The target is a gas vesicle protein from Microbispora.

Target sequence: MNVAADPVLQALVFAVDTTRGQMSVTLSVNGAVITGVLVSAEEYAAAVVAQIRRSRSGNGEGEGLEDFFTPVAEQARERRERHTAASLAGGSAPEPELPAYLHLVDAFTVTGDHLPQGPGATWRIRADDVSGWSVNPISAPGRRDS

Starting minibinder sequence: SRERLEVPKAITEILIDLVENGDSENNFSIVFSVILLFKSRSDDPEYYREKAKRVLDADDKEELLEILEEILEFLEEQLAAS

A model of the two together, with the target as the first chain:
Amino acid sequence: MNVAADPVLQALVFAVDTTRGQMSVTLSVNGAVITGVLVSAEEYAAAVVAQIRRSRSGNGEGEGLEDFFTPVAEQARERRERHTAASLAGGSAPEPELPAYLHLVDAFTVTGDHLPQGPGATWRIRADDVSGWSVNPISAPGRRDS
Amino acid sequence: SRERLEVPKAITEILIDLVENGDSENNFSIVFSVILLFKSRSDDPEYYREKAKRVLDADDKEELLEILEEILEFLEEQLAAS
């Protein structure tokens, strides 16, 4: 049984999502430790499309899959626009819905059937599945050097 | 409740650390978005509206940190009074 998502995490995911910003994080998800860059749903969709296009150039598969990610990007843009429209006007604004999902790029896990060889994995993760998190990622060789 | 204050306090502390480690428009945008989220959930929306306006006018990370430290102190004062 999943516990409710951490509201501190959800607020940070919301901020990244509504600004198309980035934030390096480390997550604990169902016993796996995952480190990567938290990004907006729009940036996630773009990363997935880029991966499909690279695979298509290599073997010609994946044509049309880009369309599955248009709603993700559009919903993220609409959330950003509503948040901006609630803006600097005086008085109260409606409380926004917090995201149920978060997105990582350049991610890798420490545990799995196959140990990933490096960053670059793209993940969509349910916020409810995160049992722990930090803003300070586990360093990989060469990530934090000069 | 205290949770209504403890969550924004924790978020503000994380944002201070984020800004100290960077100086990009990315951090300004994230802080602005969070302050607007605080405005939507606060009994004092005008306080946060004015902080958000100052973020738009901030020229460097030192000004951004000043705004965040003020928010942190505000939340700590409310926690002490609750």

Every structure and every change in binding described here is a computed prediction, not an experimental observation.

Q: Ile11, in the binder's first helix, rests against the target's Val8 and Ala11. What happens with proline in place of Ile11?

A: Predicted affinity decreases sharply, and the calculation finds no reliable bound arrangement. Proline lacks the backbone NH that helical hydrogen bonding needs, so it probably distorts the helix as well as removing a good nonpolar contact.

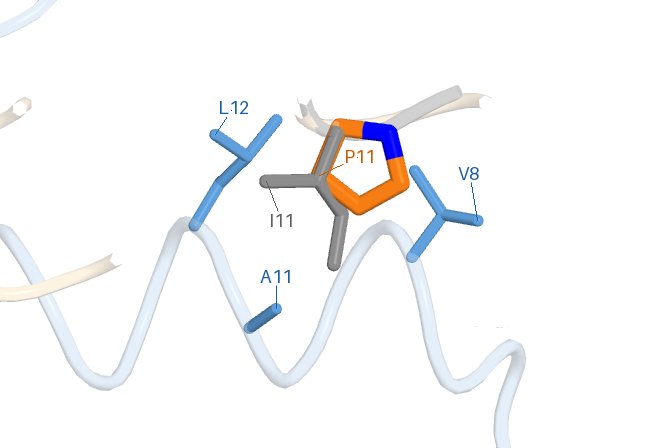
Proline in place of Ile11 near the target's Val8, Ala11 and Leu12, with the old side chain gray, the new one orange and target residues blue. These views use one predicted model apiece and draw its polar contacts as dashes; the text follows the consensus of the predictions, so the two can differ.

Q: Ser29, in the binder's second helix, lies against the target's Thr19. How does the mutant with leucine in place of Ser29 fare?

A: It is disfavored by the calculation. Leucine still meets Thr19 but finds no new partner, which suggests there is little room here for extra bulk.

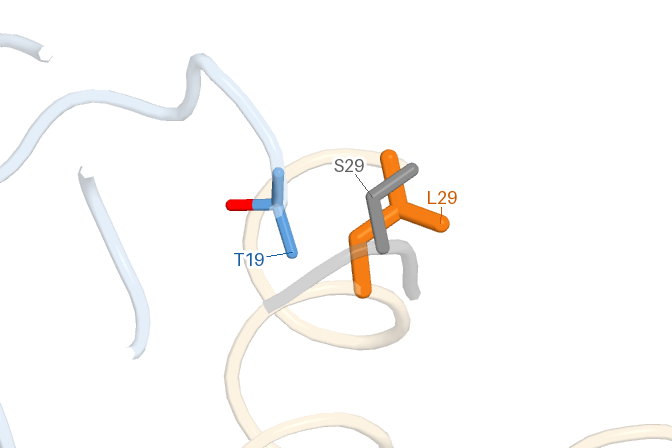
Leucine in place of Ser29, beside the target's Thr19.

Q: Arg41, also in the binder's second helix, forms a salt bridge with the target's Glu95 and leans on both that residue and Leu98. What about lysine in place of Arg41?

A: Predicted affinity decreases. Lysine keeps the salt bridge but loses touch with Leu98. Charge alone seems insufficient, and arginine's broad, flat guanidinium group may pair better with the glutamate.

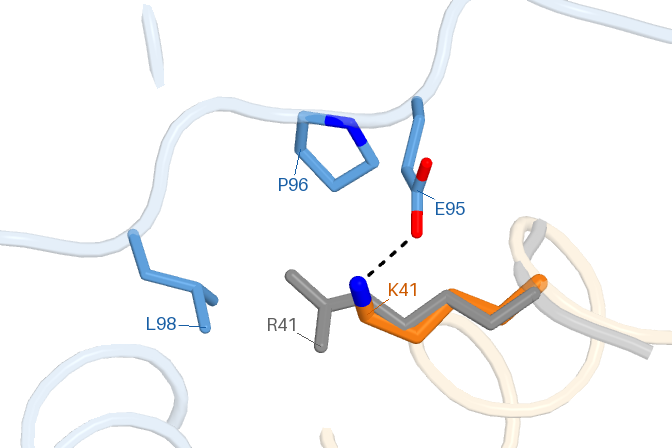
Lysine in place of Arg41, with the target's Glu95, Pro96 and Leu98.

Q: Ala52, in the binder's third helix, only grazes the target's Leu88. What does phenylalanine in place of Ala52 do?

A: The calculation disfavors it. The ring does settle against Leu88, but the binder's Ser33 loses a hydrogen bond to the target's His83, and the binder's Arg41 leaves the target's Leu98. Fitting the ring in may shift the rest of the interface.

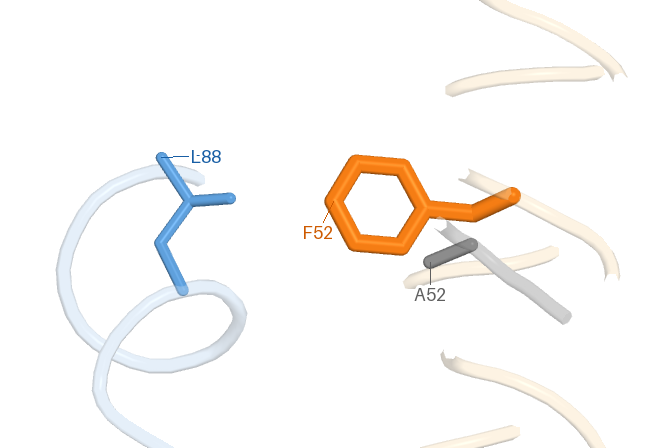
Phenylalanine in place of Ala52, next to the target's Leu88.

Q: Val7, in the binder's first helix, contacts the target's Pro7. What should we expect from isoleucine in place of Val7?

A: Predicted affinity is essentially unchanged, and the starting design remains the running best. Isoleucine makes the same contact with Pro7, as seems reasonable for another nonpolar, beta-branched side chain.

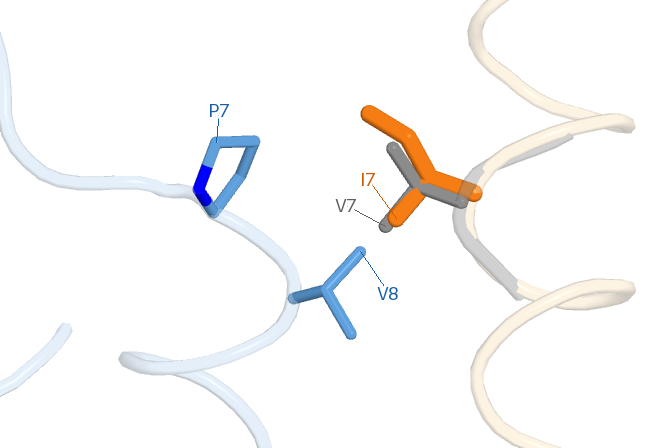
Isoleucine in place of Val7, with the target's Pro7 and Val8.

Q: Return to the binder's Arg41, paired with the target's Glu95 and touching its Leu98. How does phenylalanine in place of Arg41 turn out?

A: This mutant is strongly disfavored, and no dependable complex emerges. An aromatic ring cannot form a salt bridge. Since lysine keeps the charge and costs less, the pairing with Glu95 is probably a major part of what this position contributes.

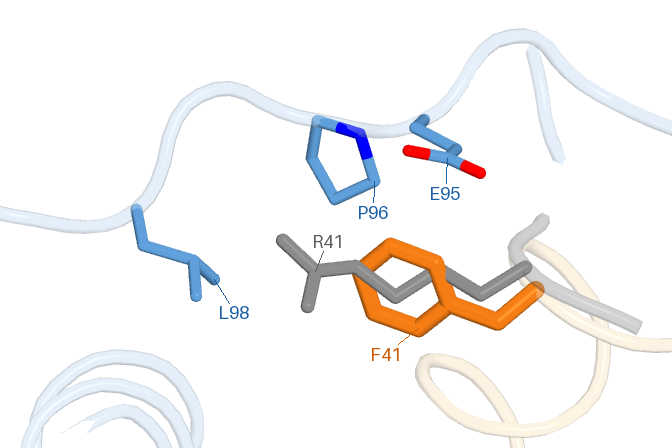
Phenylalanine in place of Arg41, near the target's Glu95, Pro96 and Leu98.

Q: The binder's Ser29, again, sits against the target's Thr19. What follows from glycine in place of Ser29?

A: Predicted affinity increases, and this mutant becomes the running best, with Gly29 carried forward. Glycine hardly contacts Thr19. With leucine disfavored and glycine favored, the likely explanation is that the helix passes so close to the target that even serine is somewhat crowded.

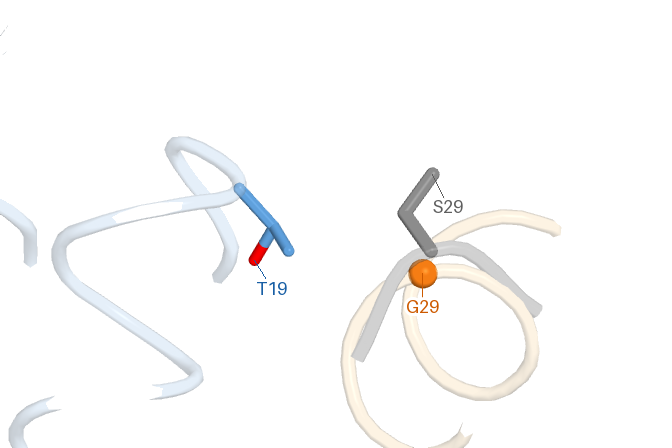
Glycine in place of Ser29, beside the target's Thr19.

Q: Lys53, in the binder's third helix, makes only glancing contact with the target's Leu88. What is the effect of isoleucine in place of Lys53?

A: The calculation has no real preference, so lysine stays. Isoleucine also just brushes Leu88, apparently too distant to gain from being nonpolar. The binder's Arg41 loses its contact with the target's Leu98 at no evident cost.

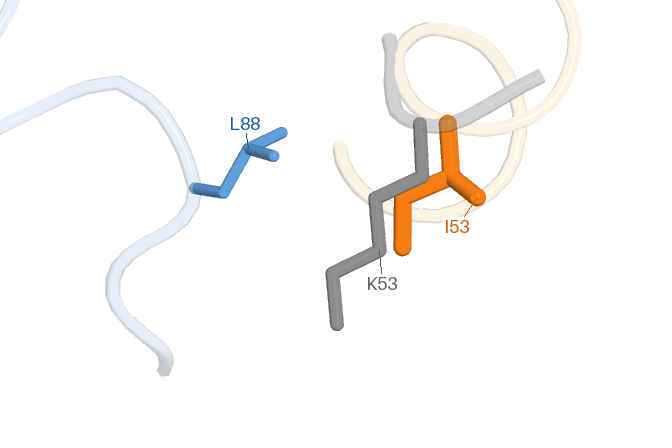
Isoleucine in place of Lys53, with the target's Leu88.

Q: Back in the first helix, the binder's Val7 rests on the target's Pro7. What about methionine in place of Val7?

A: Predicted affinity decreases. Methionine reaches the target's Val8 as well as Pro7, but the binder's Arg49 loses its hydrogen bond to the target backbone at Leu88, and the binder's Arg41 parts from the target's Leu98. Valine and isoleucine may suit this spot because they are compact, while a longer chain nudges the binder out of position.

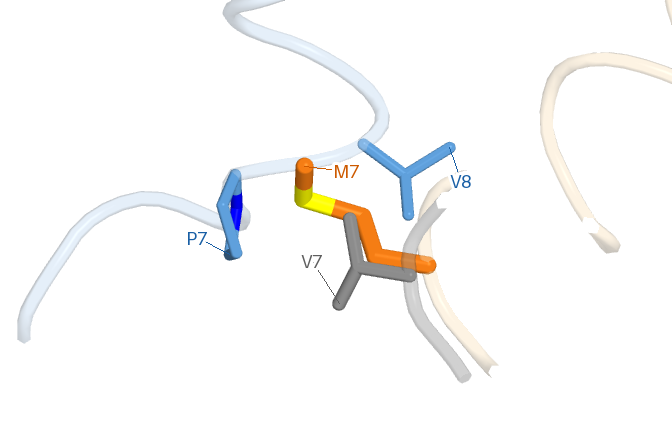
Methionine in place of Val7, by the target's Pro7 and Val8.

Q: Leu37, in the binder's second helix, sits among the target's Ala11, Phe14, Pro96 and Leu98. How does methionine in place of Leu37 fare?

A: There is a large decrease in predicted affinity, and the binder cannot be placed with confidence. Both residues are hydrophobic and similar in size, so this pocket presumably depends on leucine's branched shape.

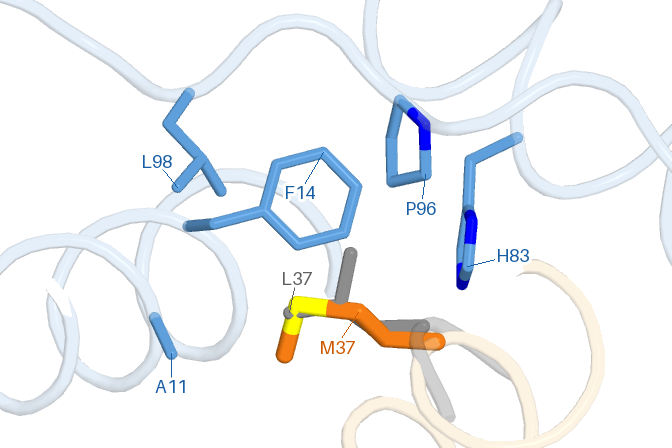
Methionine in place of Leu37, among the target's Ala11, Phe14, His83, Pro96 and Leu98.

Q: Asn26, in the binder's second helix, hydrogen-bonds to the backbone of the target's Gln22. What happens with serine in place of Asn26?

A: The replacement is disfavored by the calculation. Serine touches the target's Gly21, but the bond to Gln22 is gone. Although still polar, it is probably too short to span the gap that the asparagine amide bridges.

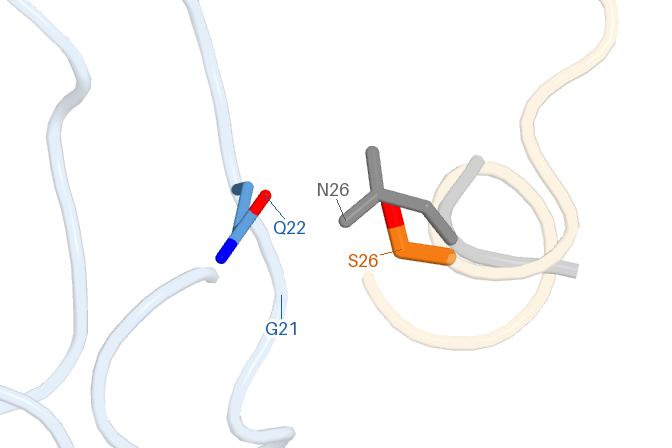
Serine in place of Asn26, with the target's Gly21 and Gln22.

Q: Val34, in the binder's second helix, scarcely reaches the target's Ala15. What does tyrosine in place of Val34 bring?

A: Predicted affinity decreases steeply, leaving no trustworthy complex to inspect. The large ring may collide with the target helix that carries Ala15, or upset the binder's own packing. A light contact need not mean there is space to fill.

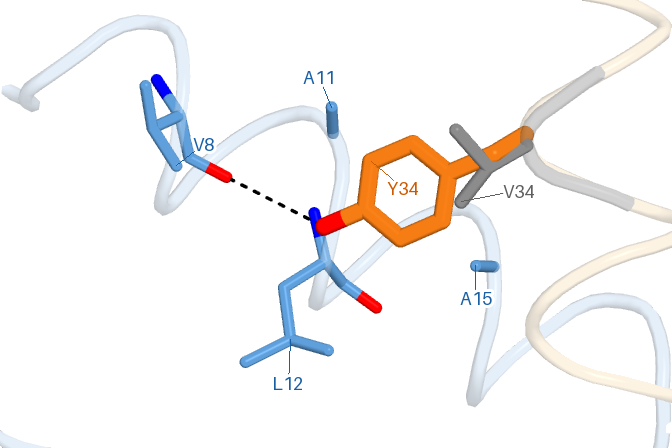
Tyrosine in place of Val34, near the target's Val8, Ala11, Leu12 and Ala15.

Q: Leu36, in the binder's second helix, lies against the target's His83 and Ser87. How does the calculation treat lysine in place of Leu36?

A: It disfavors the mutant. Lysine makes a hydrogen bond to Ser87, but the binder's Lys39 and Arg49 lose theirs to the target backbone at Ala89 and Leu88, respectively. A long, charged side chain here may hold the binder away from that stretch of the target.

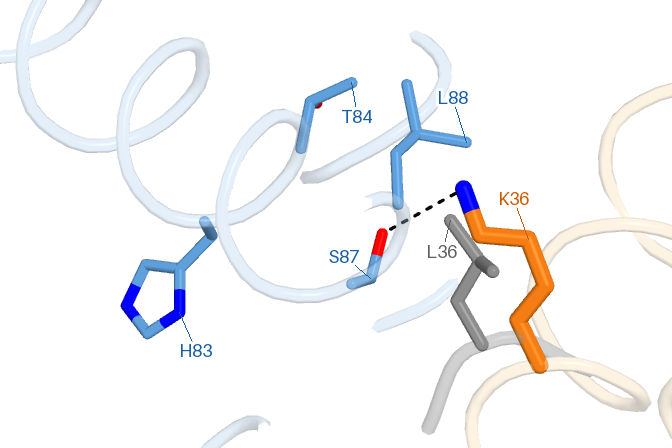
Lysine in place of Leu36, with the target's His83, Thr84, Ser87 and Leu88.

Q: Ile30, in the binder's second helix, contacts the target's Met23. What comes of aspartate in place of Ile30?

A: It is heavily disfavored by the calculation, which settles on no convincing way to bind. Burying a carboxylate beside methionine would strip away its water without supplying a partner charge, and that is a plausible cause.

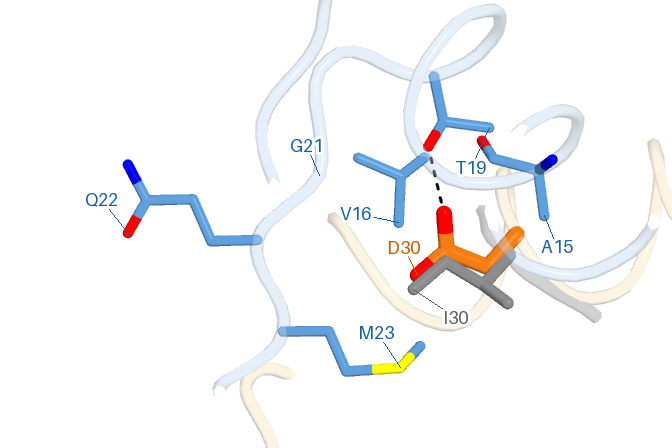
Aspartate in place of Ile30, near target residues including Ala15, Val16, Thr19 and Met23.

Q: Ser33, in the binder's second helix, touches the target's Ala15 and hydrogen-bonds to its Thr18 and His83. What about histidine in place of Ser33?

A: Predicted affinity decreases greatly. The ring presses against the target's Ala15, Thr18 and Thr19 and bonds to its Thr84, but serine's hydrogen bonds are lost, as is the one from the binder's Lys39 to the target backbone at Ala89. The site appears to be sized for a small hydroxyl group.

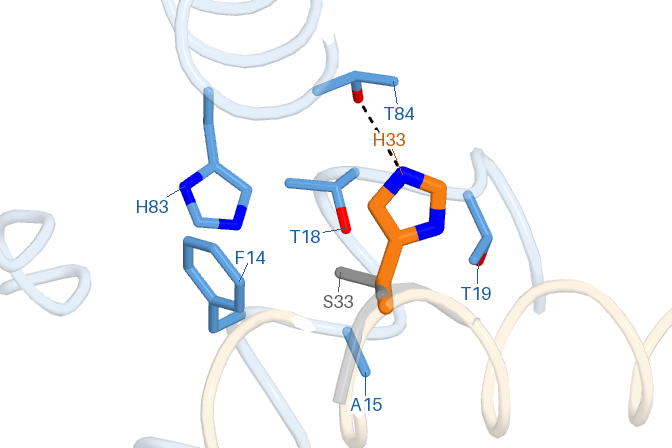
Histidine in place of Ser33, among the target's Phe14, Ala15, Thr18, Thr19, His83 and Thr84.

Q: Consider again the binder's Leu36, against the target's His83 and Ser87. What happens with glycine in place of Leu36?

A: Predicted affinity increases greatly, and this mutant, carrying both Gly29 and Gly36, becomes the running best. Glycine itself only skims His83 and Ser87. However, the binder's Phe32 now meets the target's Thr84 and Ser87, and the binder's Arg49 gains a hydrogen bond to the target backbone at Ala89, while the binder's Arg41 gives up the target's Leu98. Leucine and lysine probably both act as wedges, and removing the side chain lets neighboring residues sit closer.

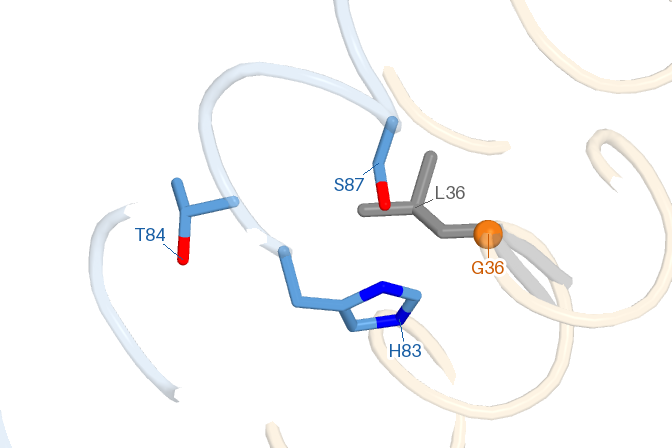
Glycine in place of Leu36, with the target's His83, Thr84 and Ser87.

Q: Leu56, in the binder's third helix, leans on the target's Leu88. How does tyrosine in place of Leu56 compare?

A: Predicted affinity stays about level, and the replacement is not kept. Tyrosine preserves the contact with Leu88, and the binder's Ser40 picks up one with the target's Glu95. Either large side chain seems able to cover this patch.

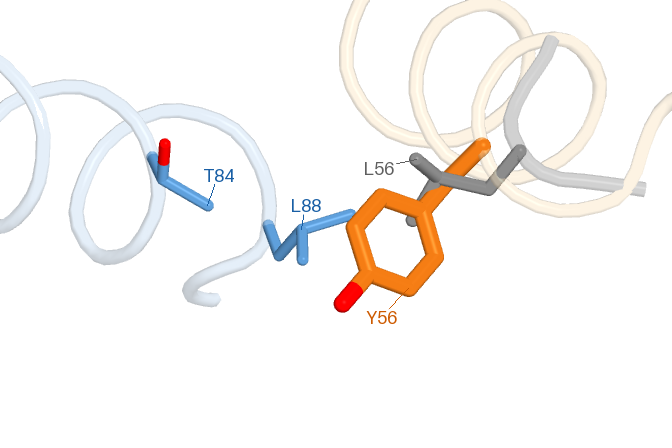
Tyrosine in place of Leu56, beside the target's Thr84 and Leu88.

Q: Ile14, in the binder's first helix, nestles against the target's Leu12, Trp133 and Val135. What does methionine in place of Ile14 do?

A: It is neither favored nor disfavored, so isoleucine stays. Methionine trades those partners for the target's Val8. Meanwhile the binder's Ile30 moves from the target's Met23 to its Ala15, and the binder's Leu18 takes over at Met23. The nonpolar contacts gained may roughly balance those lost.

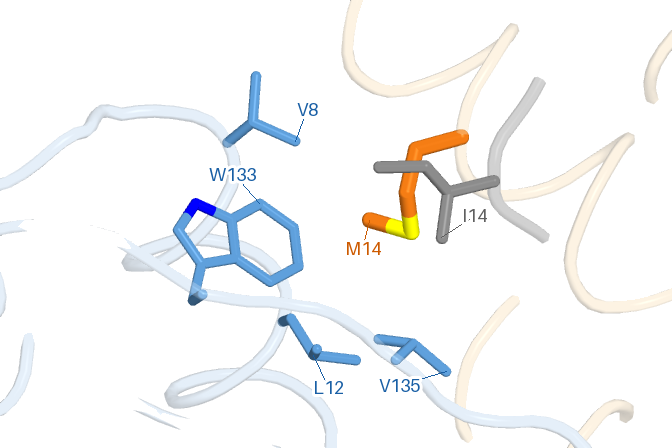
Methionine in place of Ile14, with the target's Val8, Leu12, Trp133 and Val135.

The best design overall has glycine in place of both Ser29 and Leu36, and its predicted affinity is far higher than that of the starting design.

Final sequence: SRERLEVPKAITEILIDLVENGDSENNFGIVFSVIGLFKSRSDDPEYYREKAKRVLDADDKEELLEILEEILEFLEEQLAAS

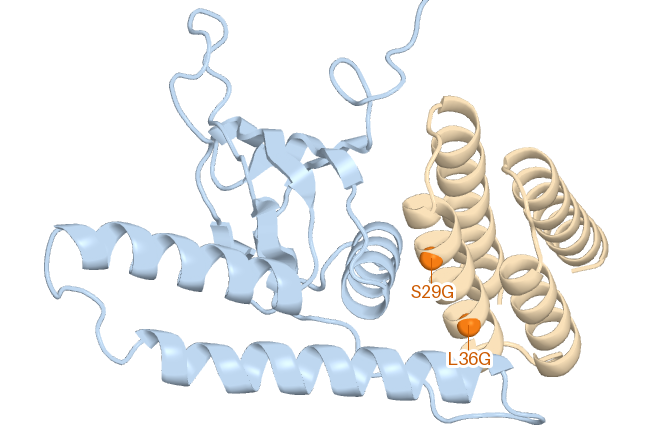
The whole final complex, with the target pale blue, the binder pale orange and the replacements at positions 29 and 36 as orange spheres.

What, then, does this target want from a binder? The predictions favor a second helix that can lie close against it, with glycine at binder positions 29 and 36 and a small hydrogen-bonding serine at 33. Around these they favor nonpolar side chains of the appropriate shape: the binder's Leu37 in the pocket of target residues Ala11, Phe14, Pro96 and Leu98, its Ile30 on the target's Met23, and its Ile11 on the target's Val8 and Ala11. Among the binder's polar residues, they prefer arginine at 41 for the target's Glu95 and asparagine at 26 for the target backbone at Gln22.

In the modelled complex, the binder's Phe32 also covers the target's Thr84, Ser87 and Leu88, while the binder's Lys39, Glu46 and Arg49 hold the target backbone between Ala86 and Gly91, although no mutant tests these directly. Binder positions 7, 14, 53 and 56 each tolerate a replacement without predicted gain.

The predictions argue against added bulk at binder positions 29, 33, 34 and 52, proline at 11, aspartate at 30, lysine at 36, methionine at 7 or 37, and loss of the positive charge at 41. Against this target, they reward making room for the surfaces to meet more than reaching for new contacts with larger side chains.